Q: A methionine on one of the target's helices sits amid the nanobody's binding loops. The target is a DUF4286 domain-containing protein from Marinilabiliaceae.

Target sequence: MFVFNTTFVIQASKFQQWEQWLNNTYKPLTKNMIPMCDIGTYEVMTSENKDERTVSVQCKVSTPSDLETIHKQSPMVLGQMSSEFGQDVLYFSTILKSL

Starting nanobody: QVQLVETGGGLVQPGGSLRLSCTASGFKFDPGYMRWVRQAPGKGLEWLSGIFVQYNFITYADSVKGRFTISRDNAKNTLYLQMNSLQPDDTAVYFCAADVMDDDSDFLHVEIKRYWGQGTQVTVSS

Folding the sequences together gives this model.
């Protein structure tokens, strides 16, 4: 089991627009690339910063090939997001393997 | 070595239509993502539409959805933007851009090269 995780830090005032992008662009495109992927979306619980929301989006795949496909395409997808949102949404990605 | 050239801009009356073209030239041009953006006078860049080429996955900004249509002719290396129901606030310089994965990319290090056209003016006025 492999996970391509991307953590987004979203300005609260832009969260609704970002969530529309997630549901209308990121998730459908990822399912088109890897039909068998399992996508989980989790808000990170934070104690103090109400001006930002932090969300982990985890794409779970079963093969190294599917992980490579998502990883190689992610700069283009996240680049499009950055063109739309600028500095209002920041992100970083990590690659995980089940133990 | 890659060049993007936009054409098809001009003056059009409100309610009119224009079709923009963006032709790419260069050795082994194989973009992963192409897009149209515009810059109205005194304003920043506004993303309008894009296509993820391998998957033929198209997205639009809400401001142009239903009026603009992006398409691509792979044989001609040409990206199109059909613009209908144009209004004065569509007046802008329209740019084409493409993202190409660097040949030196590997699993742990992916680099994207971005190419921009010089733009074409669209003016919507009575």
């Amino acid at each position: 089991m492999f996970v391509f995780n991307t953590t987004f830090v979203i300005q609260a005032s832009k969260f609704q627009q970002w969530e529309q992008w997630l549901n209308n662009t990121y998730k459908p495109l990822t399912k088109n690339m890897i039909p068998m992927c399992d996508i989980g979306t989790y808000e990170v619980m934070t104690s103090e910063n109400k001006d930002e929301r932090t969300v982990s989006v985890q794409c779970k795949v079963s093969t190294p090939s599917d992980l490579e496909t998502i990883h190689k395409q992610s700069p283009m997808v996240l680049g499009q997001m950055s063109s739309e949102f600028g500095q209002d949404v920041l992100y970083f990605s990590t690659i995980l393997k089940s133990l | 070595q890659v060049q993007l050239v936009e054409t098809g801009g001009g003056l059009v009356q409100p309610g009119g239509s224009l079709r923009l073209s963006c032709t790419a030239s260069g050795f082994k041009f194989d973009p992963g993502y192409m897009r149209w953006v515009r810059q109205a006078p005194g304003k920043g860049l506004e993303w309008l539409s894009g296509i993820f080429v391998q998957y033929n996955f198209i997205t639009y900004a809400d401001s142009v959805k239903g009026r603009f249509t992006i398409s691509r002719d792979n044989a001609k290396n040409t990206l199109y933007l059909q613009m209908n129901s144009l209004q004065p606030d569509d007046t802008a310089v329209y740019f084409c851009a493409a993202d190409v994965m660097d040949d030196d990319s590997d699993f742990l290090h992916v680099e994207i090269k971005r190419y921009w056209g010089q733009g074409t003016q669209v003016t919507v006025s009575s």

How do they meet?

A: That methionine is Met76, numbering each chain sequentially rather than by an antibody scheme. Binder Phe52, Met101 and Ile112 rest against it, and binder Tyr33 lies on target Gln80. In CDR2, Phe52, Tyr55 and Phe57 gather around target Leu29, while CDR3 follows the target's helical surface from Leu67 to Met76. All structures and binding changes here come from computed predictions, not measurements.

Q: How would you tag p.Leu108Trp, in the binder's CDR3: better, worse or tie?

A: Better, by prediction, so it becomes the parent sequence, the base for further substitutions. Leucine only grazes target His71, and tryptophan grazes His71 and Ile95. Neighbouring binder Phe107 now packs against His71, so the larger ring may help indirectly, by settling the loop.

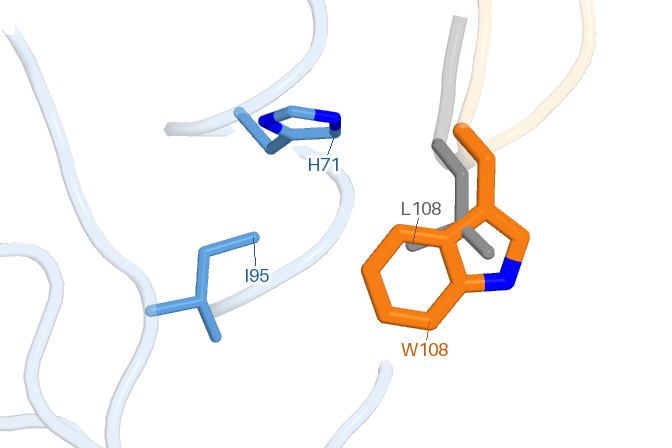
Binder p.Leu108Trp beside target His71 and Ile95, with the old side chain gray, the new one orange and target residues blue. Here and below, any dashes link polar atoms that lie close in one sampled model; the discussion ignores those that don't recur across predictions.

Q: Would p.Phe52Tyr in CDR2, together with p.Phe107Asn in CDR3, be expected to raise or lower binding?

A: Lower it, most likely, so neither is kept. Tyr52 holds target Leu29 and Val77 but loses Gln80. Phe107 lies against target Leu67, Glu68, His71 and Ile95, with a backbone hydrogen bond to His71; asparagine trades all that for a hydrogen bond to Glu68. New packing by binder Met101 and Trp108 apparently fails to compensate, though neither substitution can be blamed alone.

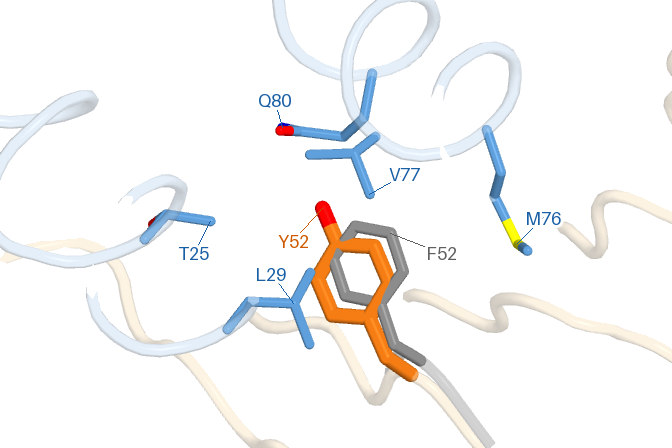
Binder p.Phe52Tyr with target Leu29, Met76, Val77 and Gln80.

Q: How does p.Val110Pro, in CDR3, affect recognition of the target?

A: Predicted recognition looks essentially the same, and valine stays. Proline keeps target Pro75 and exchanges Lys72 for His71, while binder Phe52 picks up target Met76. It looks like an even trade between small nonpolar side chains.

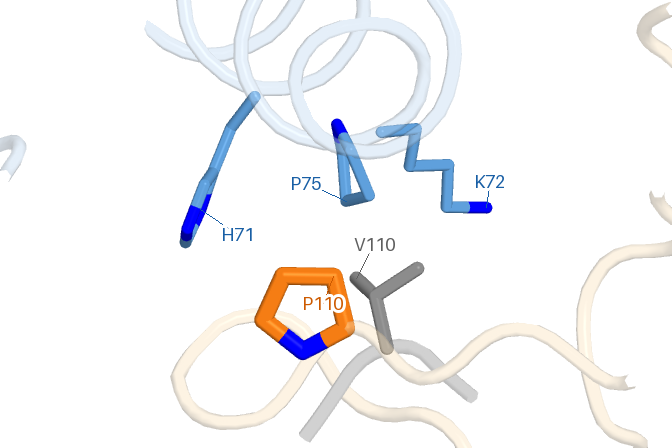
Binder p.Val110Pro with target His71, Lys72 and Pro75.

Q: Does p.Phe57Trp, in CDR2, make a weaker or stronger partner?

A: Far weaker, the prediction suggests. Phenylalanine covers target Thr25, Pro28 and Leu29. Tryptophan gives up Thr25 and reaches target Asn32, which binder Tyr55 stops touching. The bulkier ring may sit further along the helix, at its neighbour's expense.

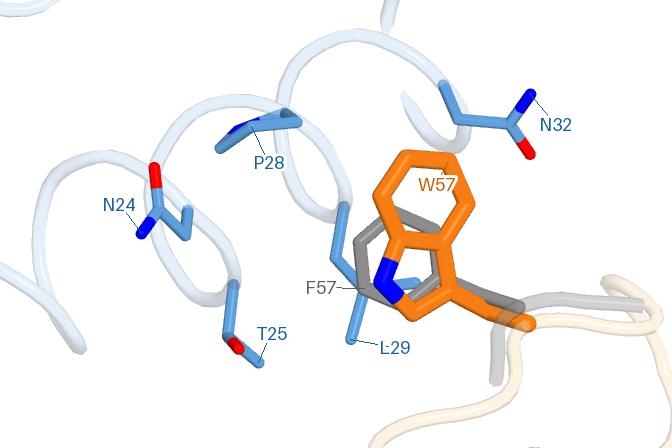
Binder p.Phe57Trp with target Thr25, Pro28, Leu29 and Asn32.

Q: Would p.Tyr33Lys, in CDR1, be a stronger or weaker candidate?

A: Much weaker, as modelled. Tyrosine leans on target Gln80, and a flexible, charged chain may be a poor replacement for its flat ring. This candidate cannot be placed reliably, so its contacts are unknown.

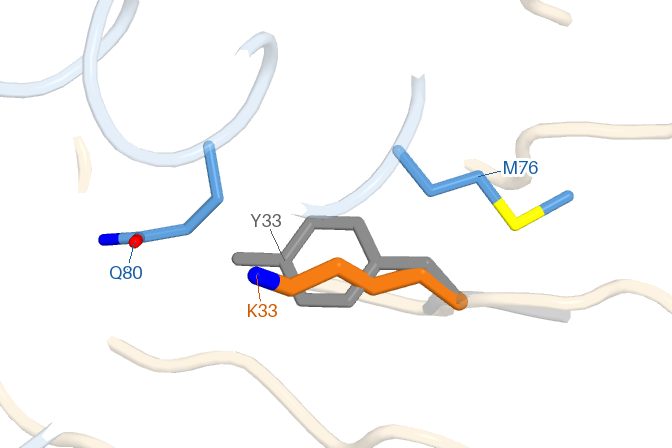
Binder p.Tyr33Lys, laid onto the parent sequence's pose, with target Met76 and Gln80.

Q: Better, worse or tie for p.Val110Ile, in CDR3?

A: Better, as computed, and it joins Trp108 in the parent sequence. Valine touches target Lys72 and Pro75, whereas isoleucine touches His71 and Lys72. Its extra carbon may let it bridge that pair, which neither valine nor proline does. Binder Phe52 also gains target Met76, and framework Trp47 gains target Glu84.

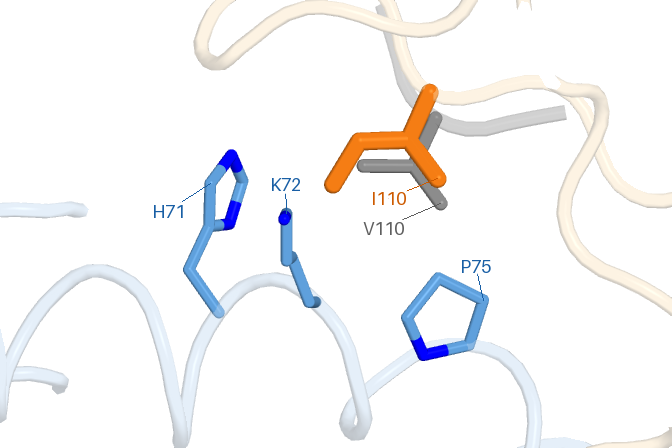
Binder p.Val110Ile with target His71, Lys72 and Pro75.

Q: Should p.Phe57Val raise or lower binding relative to that parent sequence?

A: It is expected to lower it sharply. No dependable arrangement emerges for this candidate. Valine is plausibly too short to replace the ring across target Thr25, Pro28 and Leu29.

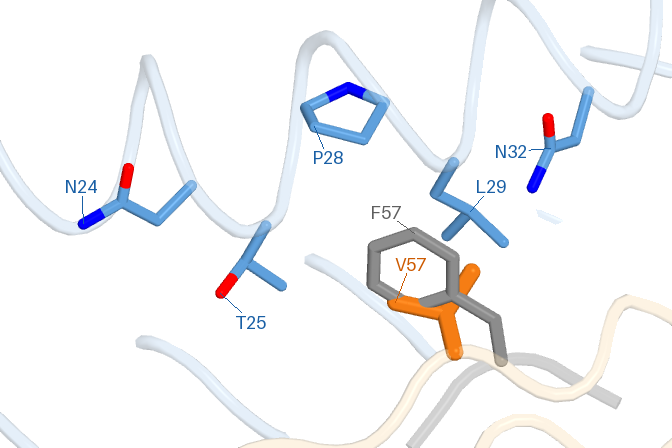
Binder p.Phe57Val with target Thr25, Pro28 and Leu29.

Q: What does p.Phe57Asn do to recognition?

A: Predicted recognition suffers badly. Asparagine keeps target Leu29 and hydrogen-bonds to Asn32, but lets go of Thr25 and Pro28. Although binder Phe52 picks up Thr25, binder Trp47 loses target Gln80 and Glu84, and binder Phe107 loses target Leu67. A polar bond seems poor compensation for broad nonpolar packing.

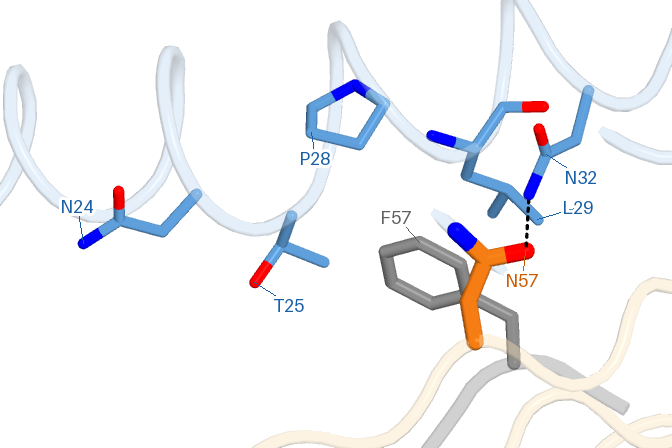
Binder p.Phe57Asn with target Thr25, Pro28, Leu29 and Asn32.

Q: Is the nanobody a weaker or stronger partner with p.Tyr55Phe, in CDR2?

A: Apparently neither, in the prediction, so tyrosine remains. Phenylalanine still meets target Met33 and Gln73, though no longer Leu29. The hydroxyl seems to add little in this parent sequence.

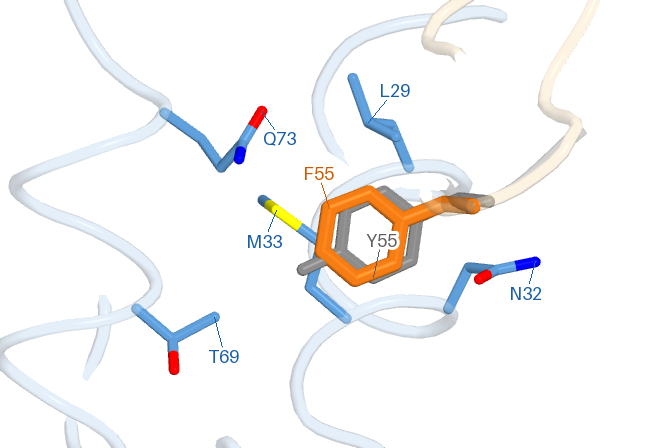
Binder p.Tyr55Phe with target Leu29, Met33 and Gln73.

Q: Would p.Phe52Leu give a stronger or weaker candidate?

A: A far weaker one, by prediction. Phenylalanine spans target Leu29, Met76, Val77 and Gln80. Leucine is also hydrophobic but may lack the breadth for that patch; its position is too uncertain to say what it touches.

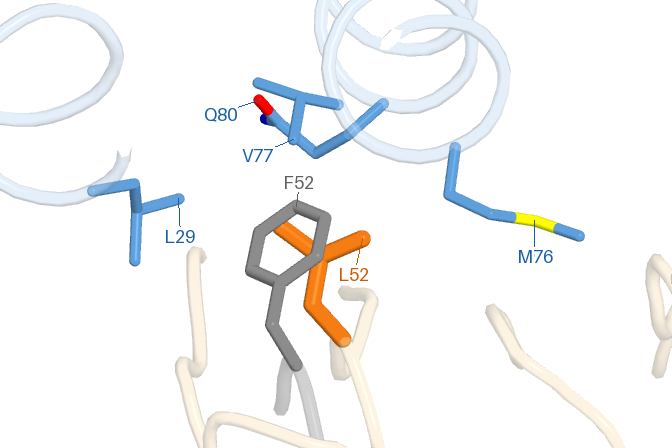
Binder p.Phe52Leu with target Leu29, Met76, Val77 and Gln80.

Q: Which tag fits p.Gln54Lys, in CDR2: better, worse or tie?

A: Better, as modelled, and Lys54 is carried forward. Glutamine just brushes target Gln73, and lysine makes no lasting contact with the target. The substitution adds positive charge, but the contacts do not explain the gain.

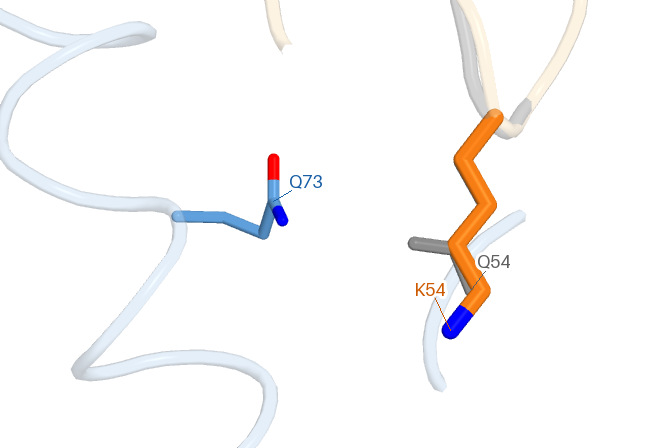
Binder p.Gln54Lys with target Gln73.

Q: Would going back with p.Ile110Val be expected to raise or lower binding?

A: Lower it, most likely, so isoleucine stays. Valine keeps target Lys72 and returns to Pro75, giving up His71. This agrees with the earlier comparison, now with binder Lys54 present.

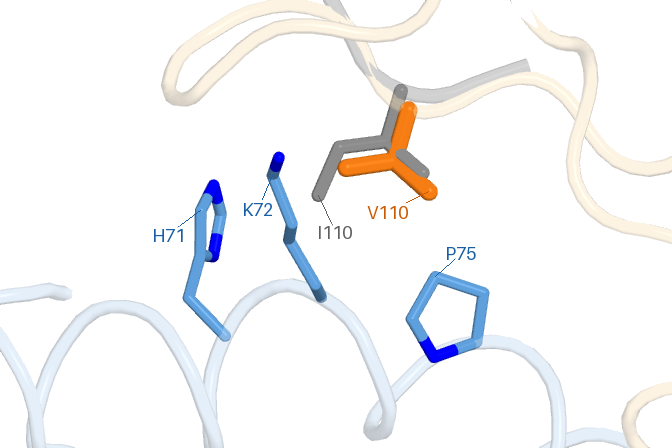
Binder p.Ile110Val with target His71, Lys72 and Pro75.

Q: How does recognition respond to p.Asp99Leu, in CDR3?

A: It suffers greatly in the prediction. Aspartate sits against target Met76, which might seem to suit leucine, yet the candidate has no trustworthy placement. Aspartate could be supporting the loop's shape, though the contacts cannot establish that.

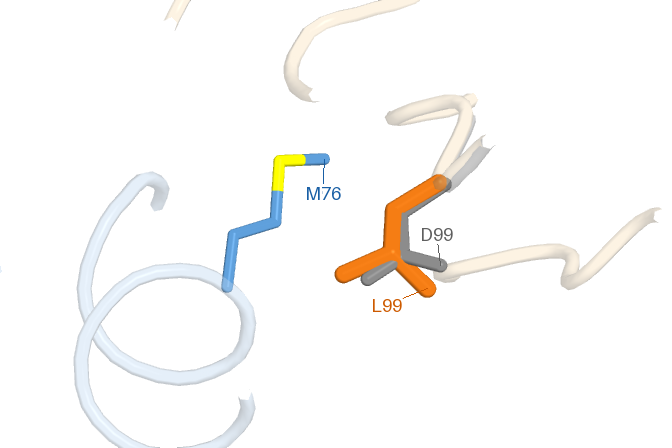
Binder p.Asp99Leu, laid onto the parent sequence's pose, with target Met76.

Q: Is the p.Phe52Ile candidate a weaker or stronger partner?

A: Much weaker, as computed. Isoleucine retains only target Val77, losing Leu29, Met76 and Gln80. Binder Trp47, Tyr55 and Phe57 also lose target Gln80, Asn32 and Pro28, respectively. The ring at 52 may therefore help seat the surrounding aromatic residues.

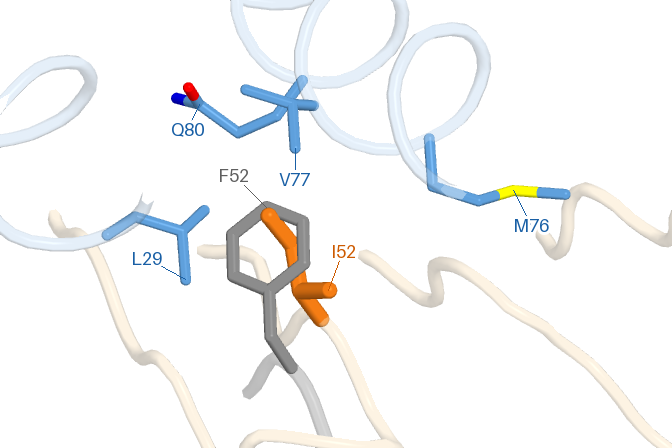
Binder p.Phe52Ile with target Leu29, Met76, Val77 and Gln80.

Q: Would p.Val100Met, in CDR3, be a stronger or weaker candidate?

A: Neither; predicted binding seems equivalent, and valine is retained. Both side chains merely skim target Met76, so the added length apparently finds nothing more to hold.

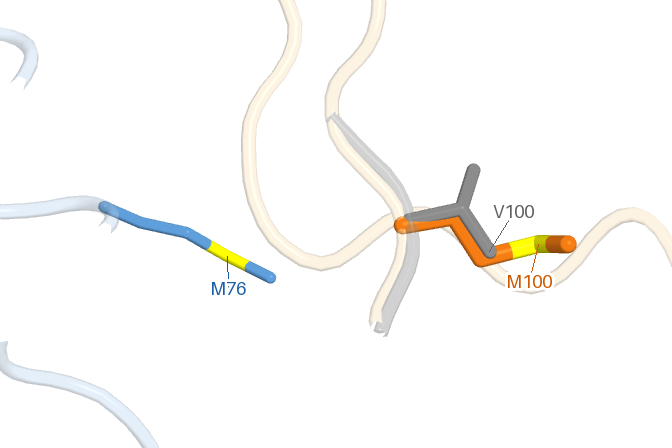
Binder p.Val100Met with target Met76.

Q: Is p.Phe57Leu better, worse or a tie?

A: Far worse, by prediction. Leucine reaches target Thr25 and Leu29 but misses Pro28. Binder Phe52 trades target Met76 for Thr25, and binder Trp47 loses target Gln80 and Ser83, although binder Ile110 gains target Pro75. Of the residues tried at 57, only phenylalanine is seen covering Thr25, Pro28 and Leu29 together, which suggests that shape matters beyond hydrophobicity.

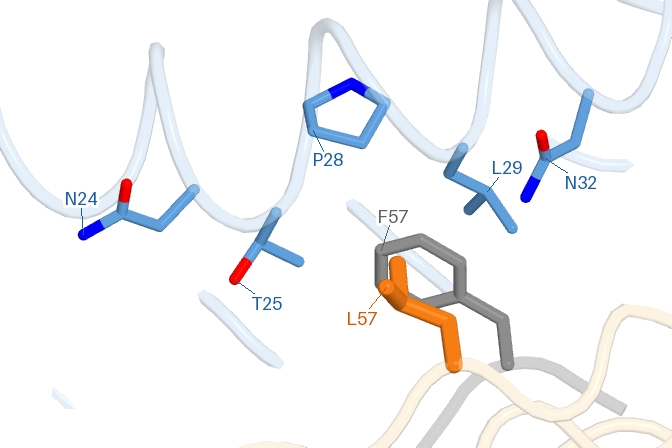
Binder p.Phe57Leu with target Thr25, Pro28 and Leu29.

Q: Should p.Phe52Arg raise or lower binding?

A: A steep drop is predicted, with no clear bound arrangement. Arginine would bring a charge to where the ring meets target Leu29, Met76 and Val77, a nonpolar patch probably ill suited to it.

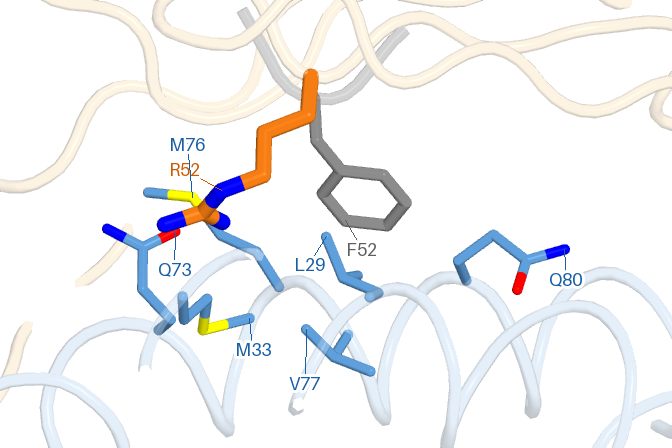
Binder p.Phe52Arg, laid onto the parent sequence's pose, with target Leu29, Met76, Val77 and Gln80.

Q: What happens to recognition with p.Met101Ile and p.Arg114Lys together, both in CDR3?

A: Predicted recognition improves, and both are kept. In the parent sequence, binder Met101 lies against target Lys72; isoleucine keeps that contact and adds Met76. Neither arginine nor lysine at 114 consistently touches the target. Binder Tyr55 gains a backbone hydrogen bond to target Asn32, while binder Ile112 loses Met76. The branched isoleucine may fit more snugly, but the two substitutions' effects cannot be separated.

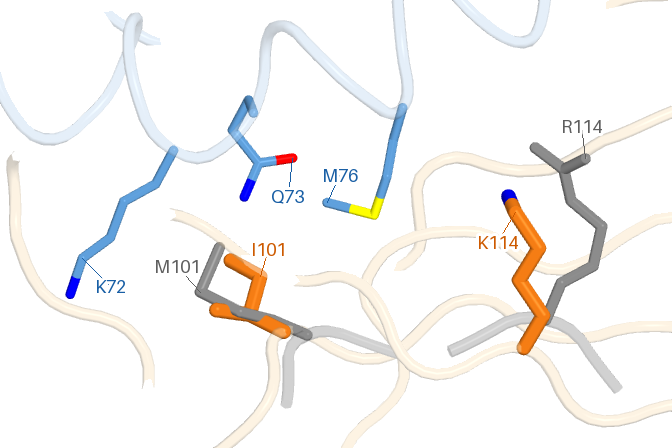
Binder p.Met101Ile and p.Arg114Lys with target Lys72, Gln73 and Met76.

Q: Which design comes out best overall?

A: The one carrying p.Gln54Lys, p.Met101Ile, p.Leu108Trp, p.Val110Ile and p.Arg114Lys. It is predicted to be far better than the starting nanobody, and its interface is modelled with confidence.

Its sequence: QVQLVETGGGLVQPGGSLRLSCTASGFKFDPGYMRWVRQAPGKGLEWLSGIFVKYNFITYADSVKGRFTISRDNAKNTLYLQMNSLQPDDTAVYFCAADVIDDDSDFWHIEIKKYWGQGTQVTVSS

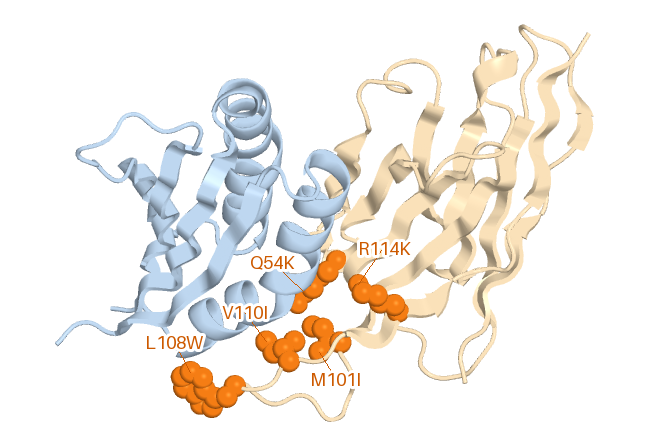
The whole final complex, with the target pale blue, the binder pale orange and side chains that differ from the start as orange spheres.

Q: What does this target want from a binder?

A: The predictions favor aromatic rings against its helices, above all binder Phe52 across target Leu29, Met76, Val77 and Gln80, and binder Phe57 across target Thr25, Pro28 and Leu29. Binder position 55 accepts tyrosine or phenylalanine. Binder Tyr33 and Asp99, both against target Met76, look worth keeping, though each is compared with only one alternative. Binder Trp47 and Phe107 extend the interface toward target Glu84 and Leu67, respectively, but neither is tested alone.

Around that core, the predictions favor isoleucine at binder position 110, against target His71 and Lys72, along with tryptophan at 108, lysine at 54 for unclear reasons, and Ile101 paired with Lys114. They disfavor aliphatic or charged replacements at 52, a smaller, polar or bulkier side chain at 57, lysine at 33 and leucine at 99.